Designing a minibinder against a DUF951 protein

A surface that mixes positive charge with exposed nonpolar side chains poses a double problem: a binder must cover the nonpolar parts without leaving charged groups cut off from both water and a partner. The target here, a DUF951 domain-containing protein from the Terrabacteria group, has such a surface.

Target sequence: MRTVQVHLDDRVEMRKPHPCGGRTWRIVRVGADIGMVCETCGRRVLIPRDVFNKRVKRVLPSQDETATGGVS

Starting minibinder, 84 residues: NNLLDPEKYPSAYLRLETIYLWIEIIRKARARGELKKYRESVSYLKEDIEDFEAILIAFGARDNPDFRRILRELKAYAKEAENQ

The predicted pose of the binder on its target:
């Protein structure tokens, strides 16, 4: 029911930690699924939007908008 | 042996990887007597198992015999861990 809008390179806080202890993730894919990379350990996950909406706590403010060609 | 094809079910494969990391944390917390970390980790494991089941349903894979067996085993593990 709850829907949270995200875009590429957004940073999000999740309600539960990754096993490494990290709670913040960078959005690397927005489509049928949401792809995220843990900012603490670098592990990647893919989750359906419904799971993402259920588990995300908030979208964090970003100071650094992603420039094309900046990171690979 | 990889029981899942990560190219066919990447969301499910990646979620299982996270689930097994929680299981390692739970096993270590039990051995170290870290009761608060143990209980919190079991709670997070249970949530990840729910998310794994939701992923299987979204991809129409819930009735696959291998996934059904894995899901059953994970739920049984979490129930036993909760009772410790």
């Amino acid at each position: 029911m709850r829907t949270v809008q995200v875009h590429l390179d957004d940073r999000v806080e999740m309600r539960k930690p990754h096993p490494c202890g990290g709670r913040t993730w960078r959005i690397v894919r927005v489509g049928a699924d949401i792809g995220m990379v843990c900012e603490t350990c670098g592990r990647r996950v893919l989750i359906p939007r419904d799971v993402f909406n259920k588990r995300v706590k908030r979208v964090l403010p970003s100071q650094d908008e992603t420039a094309t060609g900046g990171v690979s | 042996n990889n029981l899942l094809d990560p190219e066919k079910y990447p969301s499910a494969y990646l979620r299982l990887e996270t689930i097994y990391l929680w299981i390692e944390i739970i096993r270590k917390a039990r051995a170290r007597g870290e009761l608060k970390k143990y209980r919190e980790s079991v709670s997070y494991l249970k949530e990840d198992i729910e998310d794994f089941e939701a992923i299987l349903i979204a991809f129409g894979a819930r009735d696959n015999p291998d996934f059904r067996r894995i899901l059953r085993e994970l739920k049984a593990y979490a129930k036993e861990a909760e009772n410790q």

All structures and binding outcomes here are computational estimates, and none has been measured.

The target's site comprises a loop (K16 to P19), a strand (R43 to I47) followed by P48, and a helix bearing V51, K54 and R55. The binder's first helix lies against the strand and loop, while its second meets the loop and the target's helix. Each round alters the template, meaning the best design so far.

1. The changes W22L and I25F bring a large predicted loss. In the template, binder W22 lies against target P17, H18 and P19, and binder I25 also touches P19. The variant cannot be placed reliably on the target. Leucine may cover the loop less well than a broad indole ring, or phenylalanine may crowd it.

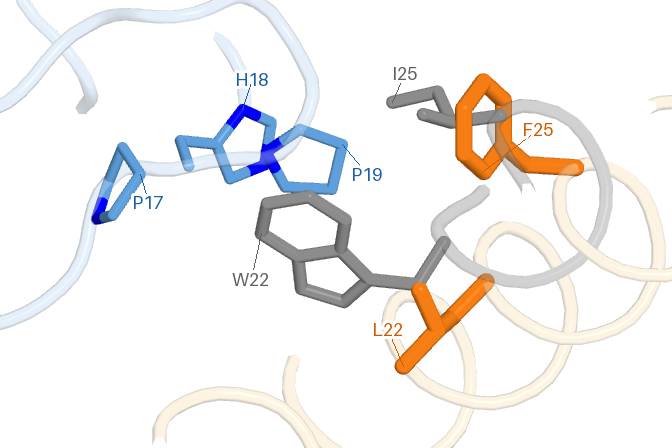
W22L and I25F are laid onto the earlier design's pose beside target P17, H18 and P19, with old side chains gray, new ones orange and target residues blue. The close-ups each come from a single predicted structure, whose polar contacts are dashed; a bond that most other predictions lack is treated as absent in the text.

2. With Y44D, the design ranks far worse. Binder Y44, on the second helix, rests against target K16 and P17, whereas aspartate hardly reaches either. An acid might seem a natural neighbor for lysine, but this position appears to need the reach and packing surface of the ring.

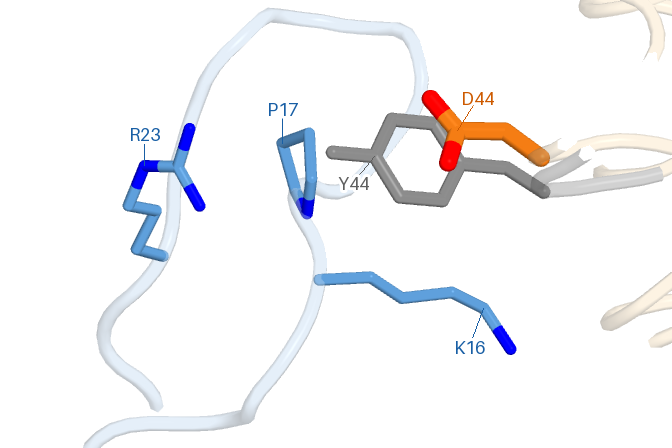
Y44D is shown with target K16, P17 and R23.

3. Together, L14F and D51E are predicted to weaken binding greatly. Binder F14 keeps leucine's contacts with target V45 and L46 and adds R44. Binder E51 retains the salt bridge to target R55 but loses aspartate's bridge to K16 and its packing against V51. Nearby, binder E47 picks up K16 and binder E50 lets go of R55. The longer acid may unsettle this network, although F14 could also be responsible.

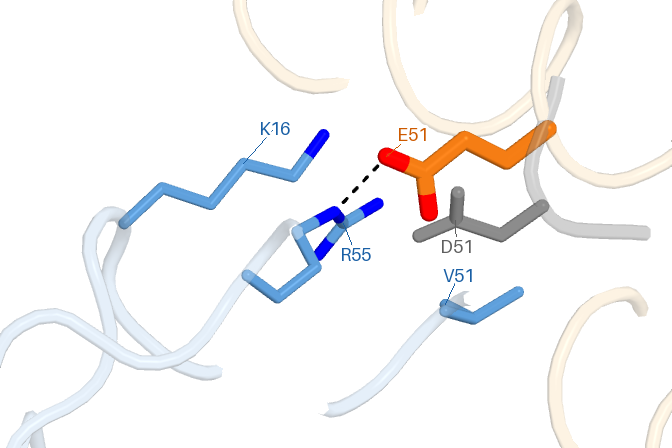
D51E is shown with target K16, V51 and R55.

4. Pairing S11I with D51V gives a large predicted loss. Binder S11 originally touches target L46, and binder D51 pairs with target K16 and R55; afterward, no dependable binding arrangement emerges. Valine cannot form salt bridges, which is a plausible cause, but the added bulk at position 11 may matter too.

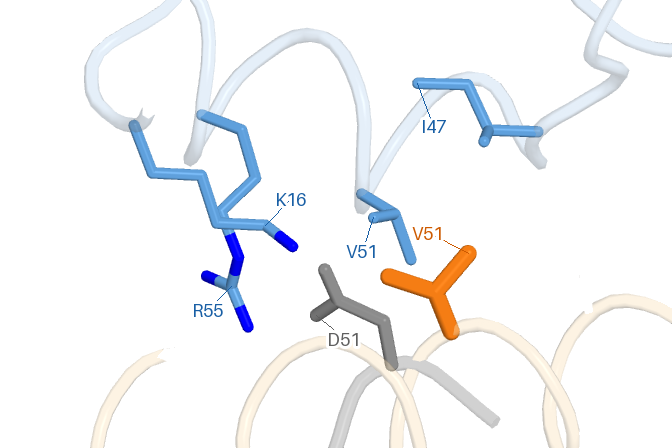
D51V appears beside target K16, I47, V51 and R55.

5. The variant carrying T18Y and L21V ranks far worse. In the template, binder T18 and L21 both meet target P19, and L21 also reaches target R43. With the changes, the binder's placement becomes uncertain. Enlarging one side chain while shortening its neighbor probably spoils the fit around the proline.

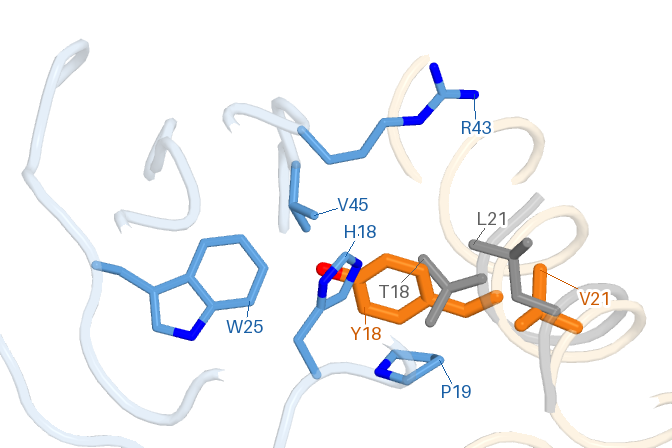
T18Y and L21V are shown with target H18, P19, W25, R43 and V45.

6. T18M and W22V are predicted to weaken binding sharply. Both original binder residues contact the target's loop at P19, and the variant has no trustworthy modelled position. As in round 1, removing the tryptophan accompanies a large loss, though again another change could share the blame.

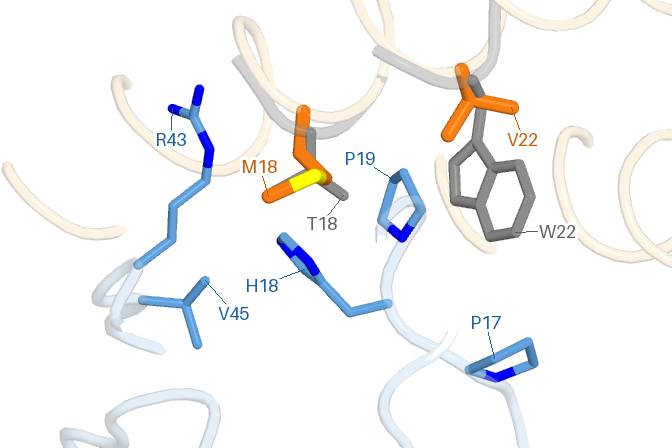
T18M and W22V are laid onto the earlier design's pose near target P17, H18, P19, R43 and V45.

7. S41A yields a predicted gain and enters the template. Neither serine nor alanine at this second-helix position keeps steady contact with the target. Elsewhere, binder S11 gains a hydrogen bond to the backbone of target L46, and binder E17 loses its salt bridge to target R43. These shifts do not clearly explain the gain; alanine's preference for helices may steady the binder itself.

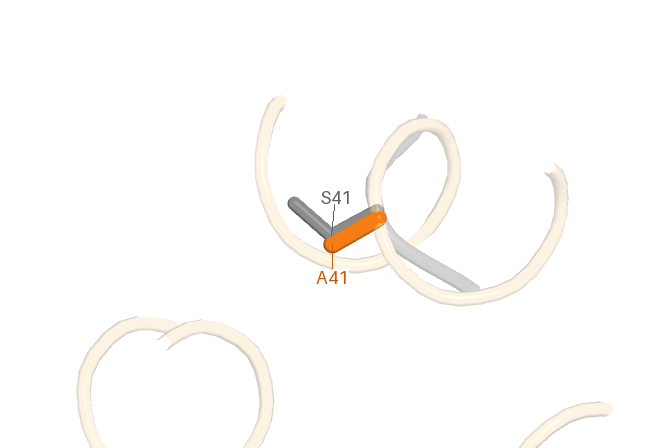
S41A is shown with no target residue close enough to draw.

8. Introducing T18L and I25W produces a large predicted loss. The template's T18 and I25 both sit against target P19, but the variant cannot be docked with confidence. Both replacements are larger and binder W22 is still present, so crowding at the loop is a reasonable inference.

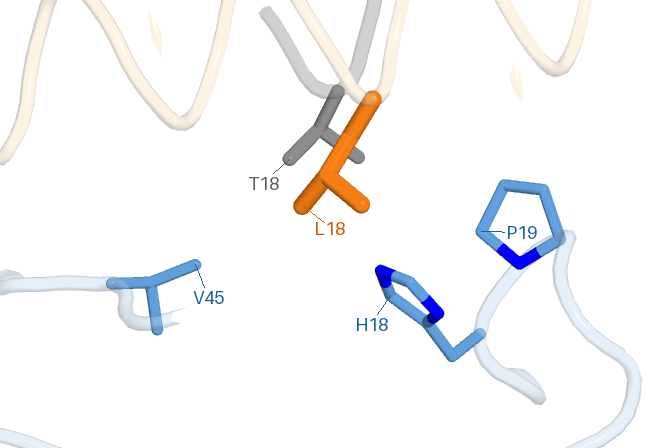
T18L appears beside target H18, P19 and V45.

9. P10E and R15Q are predicted to strengthen binding, and both are carried forward. Binder P10 has no steady contact in the template, whereas E10 forms a salt bridge with target R44. Binder R15 puts a positive charge near target K16; neutral Q15 removes it and only grazes target I47. Binder D48 also gains packing against K16. Both changes suit a basic surface, and either may account for the gain.

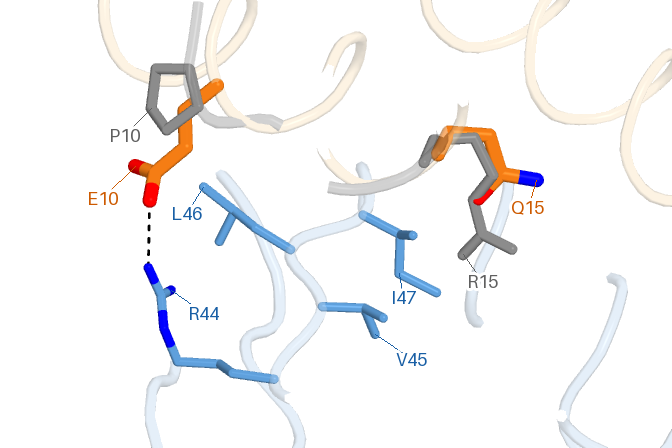
P10E and R15Q are shown with target R44, V45, L46 and I47.

10. With T18D, the design ranks worse. Aspartate keeps threonine's contact with target P19 and adds packing and a hydrogen bond to target H18, plus a salt bridge to R43. Binder E7 and F59 also gain contacts. However, binder L14, L21 and D48 lose their packing against target V45, R43 and K16, respectively. The new interactions may not repay that disruption and the cost of drawing a charge out of water.

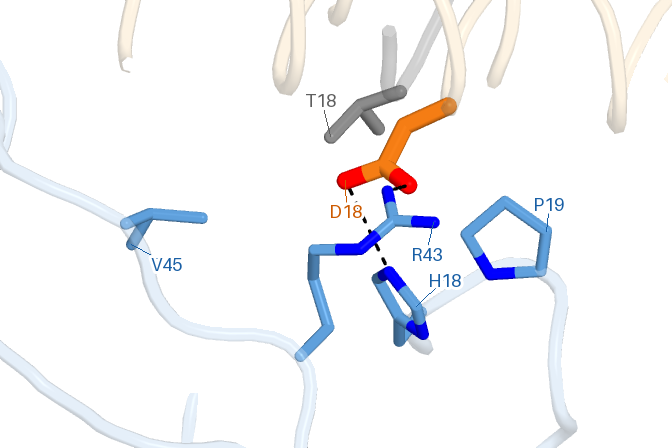
T18D is shown with target H18, P19, R43 and V45.

11. Combining T18H and W22F leads to a large predicted loss. The template's contacts with target P17, H18 and P19 give way to an uncertain placement. Keeping an aromatic ring at binder position 22 is not enough in this pairing: phenylalanine may be too small, or histidine too bulky for position 18.

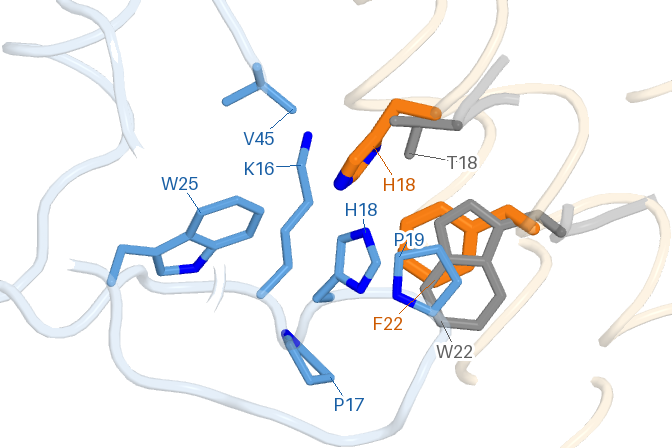
T18H and W22F appear with target K16 to P19, W25 and V45.

12. E10P and S11G leave predicted binding about the same, and the template stands. Binder E10 gives up its salt bridge to target R44, and binder S11 its packing and backbone hydrogen bond to target L46. The replacements merely brush L46. Either the lost contacts contribute little, or the changes offset each other.

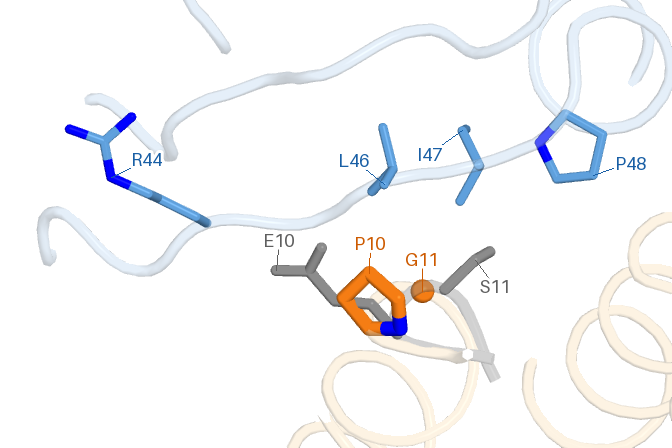
E10P and S11G are shown with target R44, L46, I47 and P48.

13. The design with E10R and E17Y ranks far worse. Binder R10 has no steady contact in place of the bridge to target R44. Binder Y17 packs against target R43, which glutamate only grazed, but binder L21 loses R43 and binder L14 loses target V45. Since round 12 tolerates losing the bridge, charge repulsion or displacement by the tyrosine seems a likelier cause.

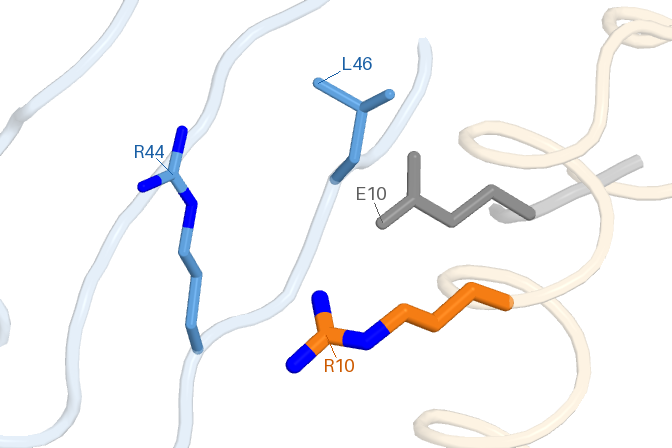
E10R appears beside target R44 and L46.

14. A54E makes no clear difference to the ranking and is not kept. Binder A54 scarcely reaches target V51, while glutamate packs against it and pairs with target K54. Meanwhile, binder D48 loses its packing against target K16. That loss, or the cost of restraining a flexible, well-hydrated acid, may cancel the benefit.

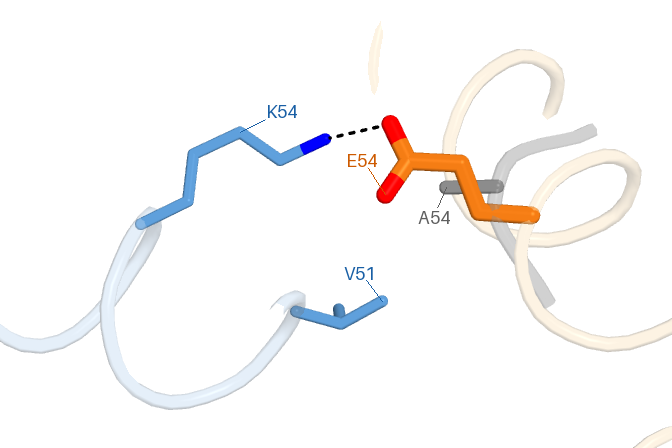
A54E is shown with target V51 and K54.

15. After E17D, predicted binding is essentially unchanged, and the template stays. Binder E17 makes only glancing contact with target R43, and the shorter aspartate has no steady partner. There appears to be little to lose here.

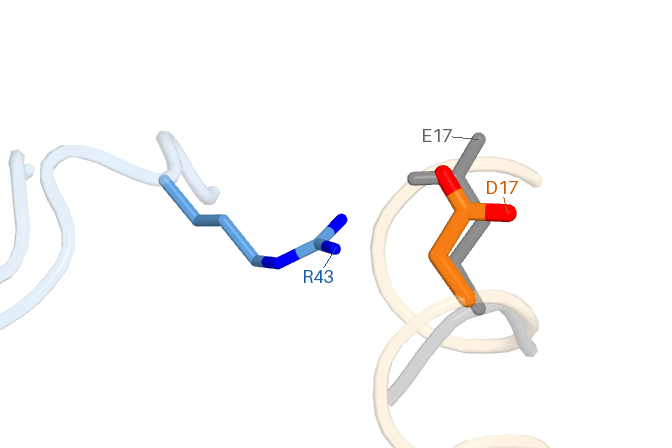
E17D appears beside target R43.

16. E47M and D51E are predicted to weaken binding greatly. Binder M47 still lies against target K16 and R55 but lacks glutamate's salt bridge and backbone hydrogen bond to R55. Binder E51 keeps aspartate's bridges to K16 and R55 yet no longer packs against R55. Binder L21 and D48 lose packing as well. Both charge and side-chain length may matter in this cluster, though their effects are not separated.

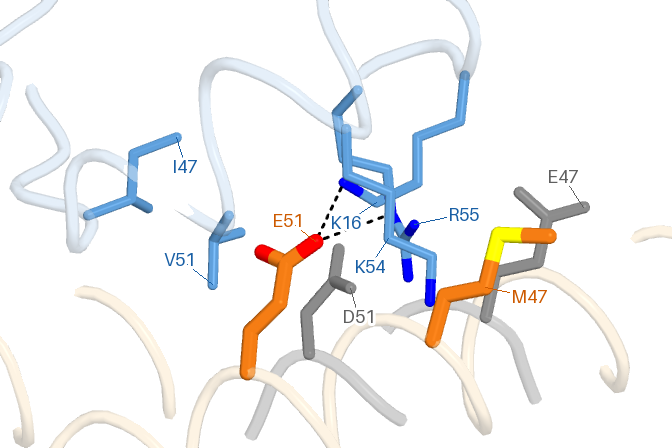
E47M and D51E are shown with target K16, I47, V51, K54 and R55.

17. E7I with E47W brings a predicted loss. Binder I7 has no steady contact where E7 paired with target R29. Binder W47 keeps the packing against target K16 and R55 and the backbone hydrogen bond, and also reaches target R15, but forfeits the salt bridge to R55. Binder F59 gains contact with target D33. The extra packing apparently fails to make up for the missing acids.

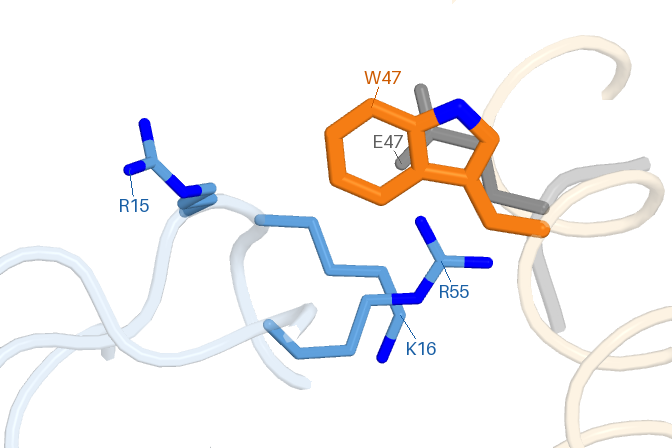
E47W is shown with target R15, K16 and R55.

18. With Y44W and D48N, the design ranks far worse. In the template, binder Y44 covers target K16 and P17 while binder D48 pairs with K16; the variant finds no reliable position. Asparagine removes a countercharge for the lysine, and tryptophan may not fit where tyrosine does.

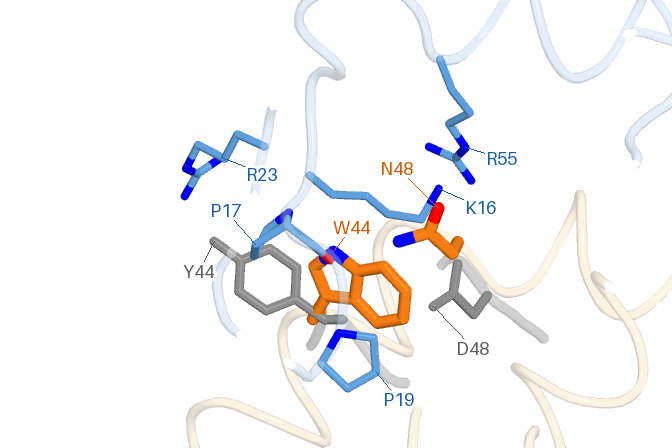
Y44W and D48N are laid onto the earlier design's pose near target K16, P17, P19, R23 and R55.

19. S11G and A54I give a predicted gain, and both join the template. Binder G11 loses serine's hydrogen bond and most of its contact with target L46, while binder I54 packs against target V51, which alanine hardly reached. Binder L14 and F59 gain contacts with target R44 and D33, respectively, and binder D48 loses packing against target K16. Nonpolar cover for V51 is a plausible benefit, since glutamate there brings no gain, but the glycine may contribute.

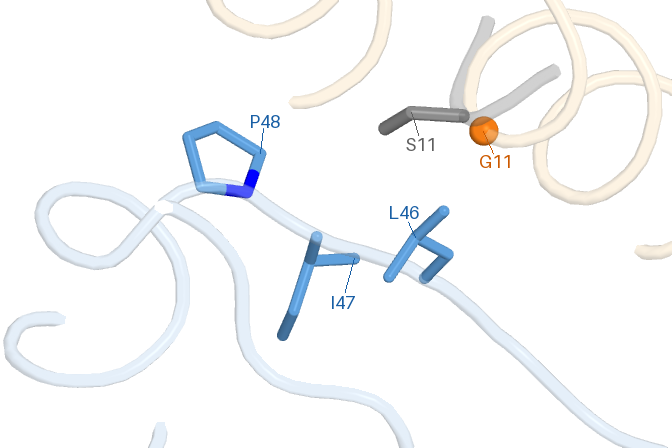
S11G appears beside target L46, I47 and P48.

The best design is that of round 19, which carries P10E, S11G, R15Q, S41A and A54I. It ranks far better than the starting design, and its interface is predicted with confidence.

Final sequence: NNLLDPEKYEGAYLQLETIYLWIEIIRKARARGELKKYREAVSYLKEDIEDFEIILIAFGARDNPDFRRILRELKAYAKEAENQ

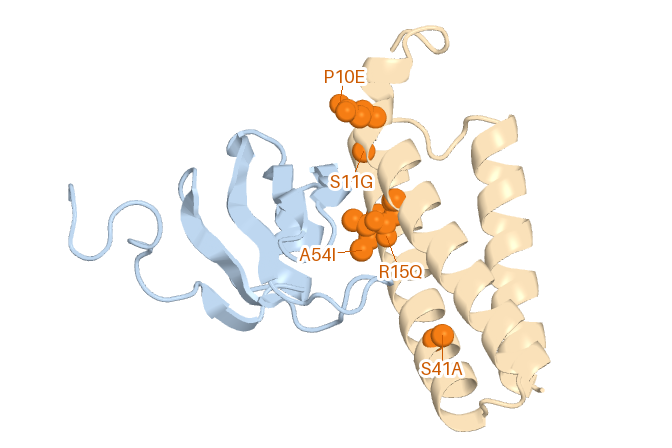
The whole final complex shows the target in pale blue and the binder in pale orange, with side chains that differ from the start as orange spheres.

Against this target, the predictions favor a close fit around the loop from K16 to P19. The binder supplies it with aromatic W22 and Y44, compact T18, and aliphatic L21 and I25. Every variant that alters this group ranks worse, although only Y44D and T18D are tested alone. Extra bulk or charge at position 18 and smaller side chains at 22 or 44 look best avoided.

The predictions also favor acids at binder positions 47, 48, 50 and 51, facing target K16, K54 and R55. Variants that remove the charge at 47, 48 or 51, or lengthen D51, all fare worse, each alongside another change. Positive charge at binder positions 10 and 15 appears unwelcome too.

Around these regions, the favored design sets nonpolar L14 against the target's strand, I54 against target V51, and I55 and A58 against target P48. It has glycine at 11 and, away from the interface, alanine at 41. Binder E10 and E17 pair with target R44 and R43 in the final model, but those bridges seem less important. An added salt bridge alone does not assure a predicted gain, particularly when existing packing is lost with it.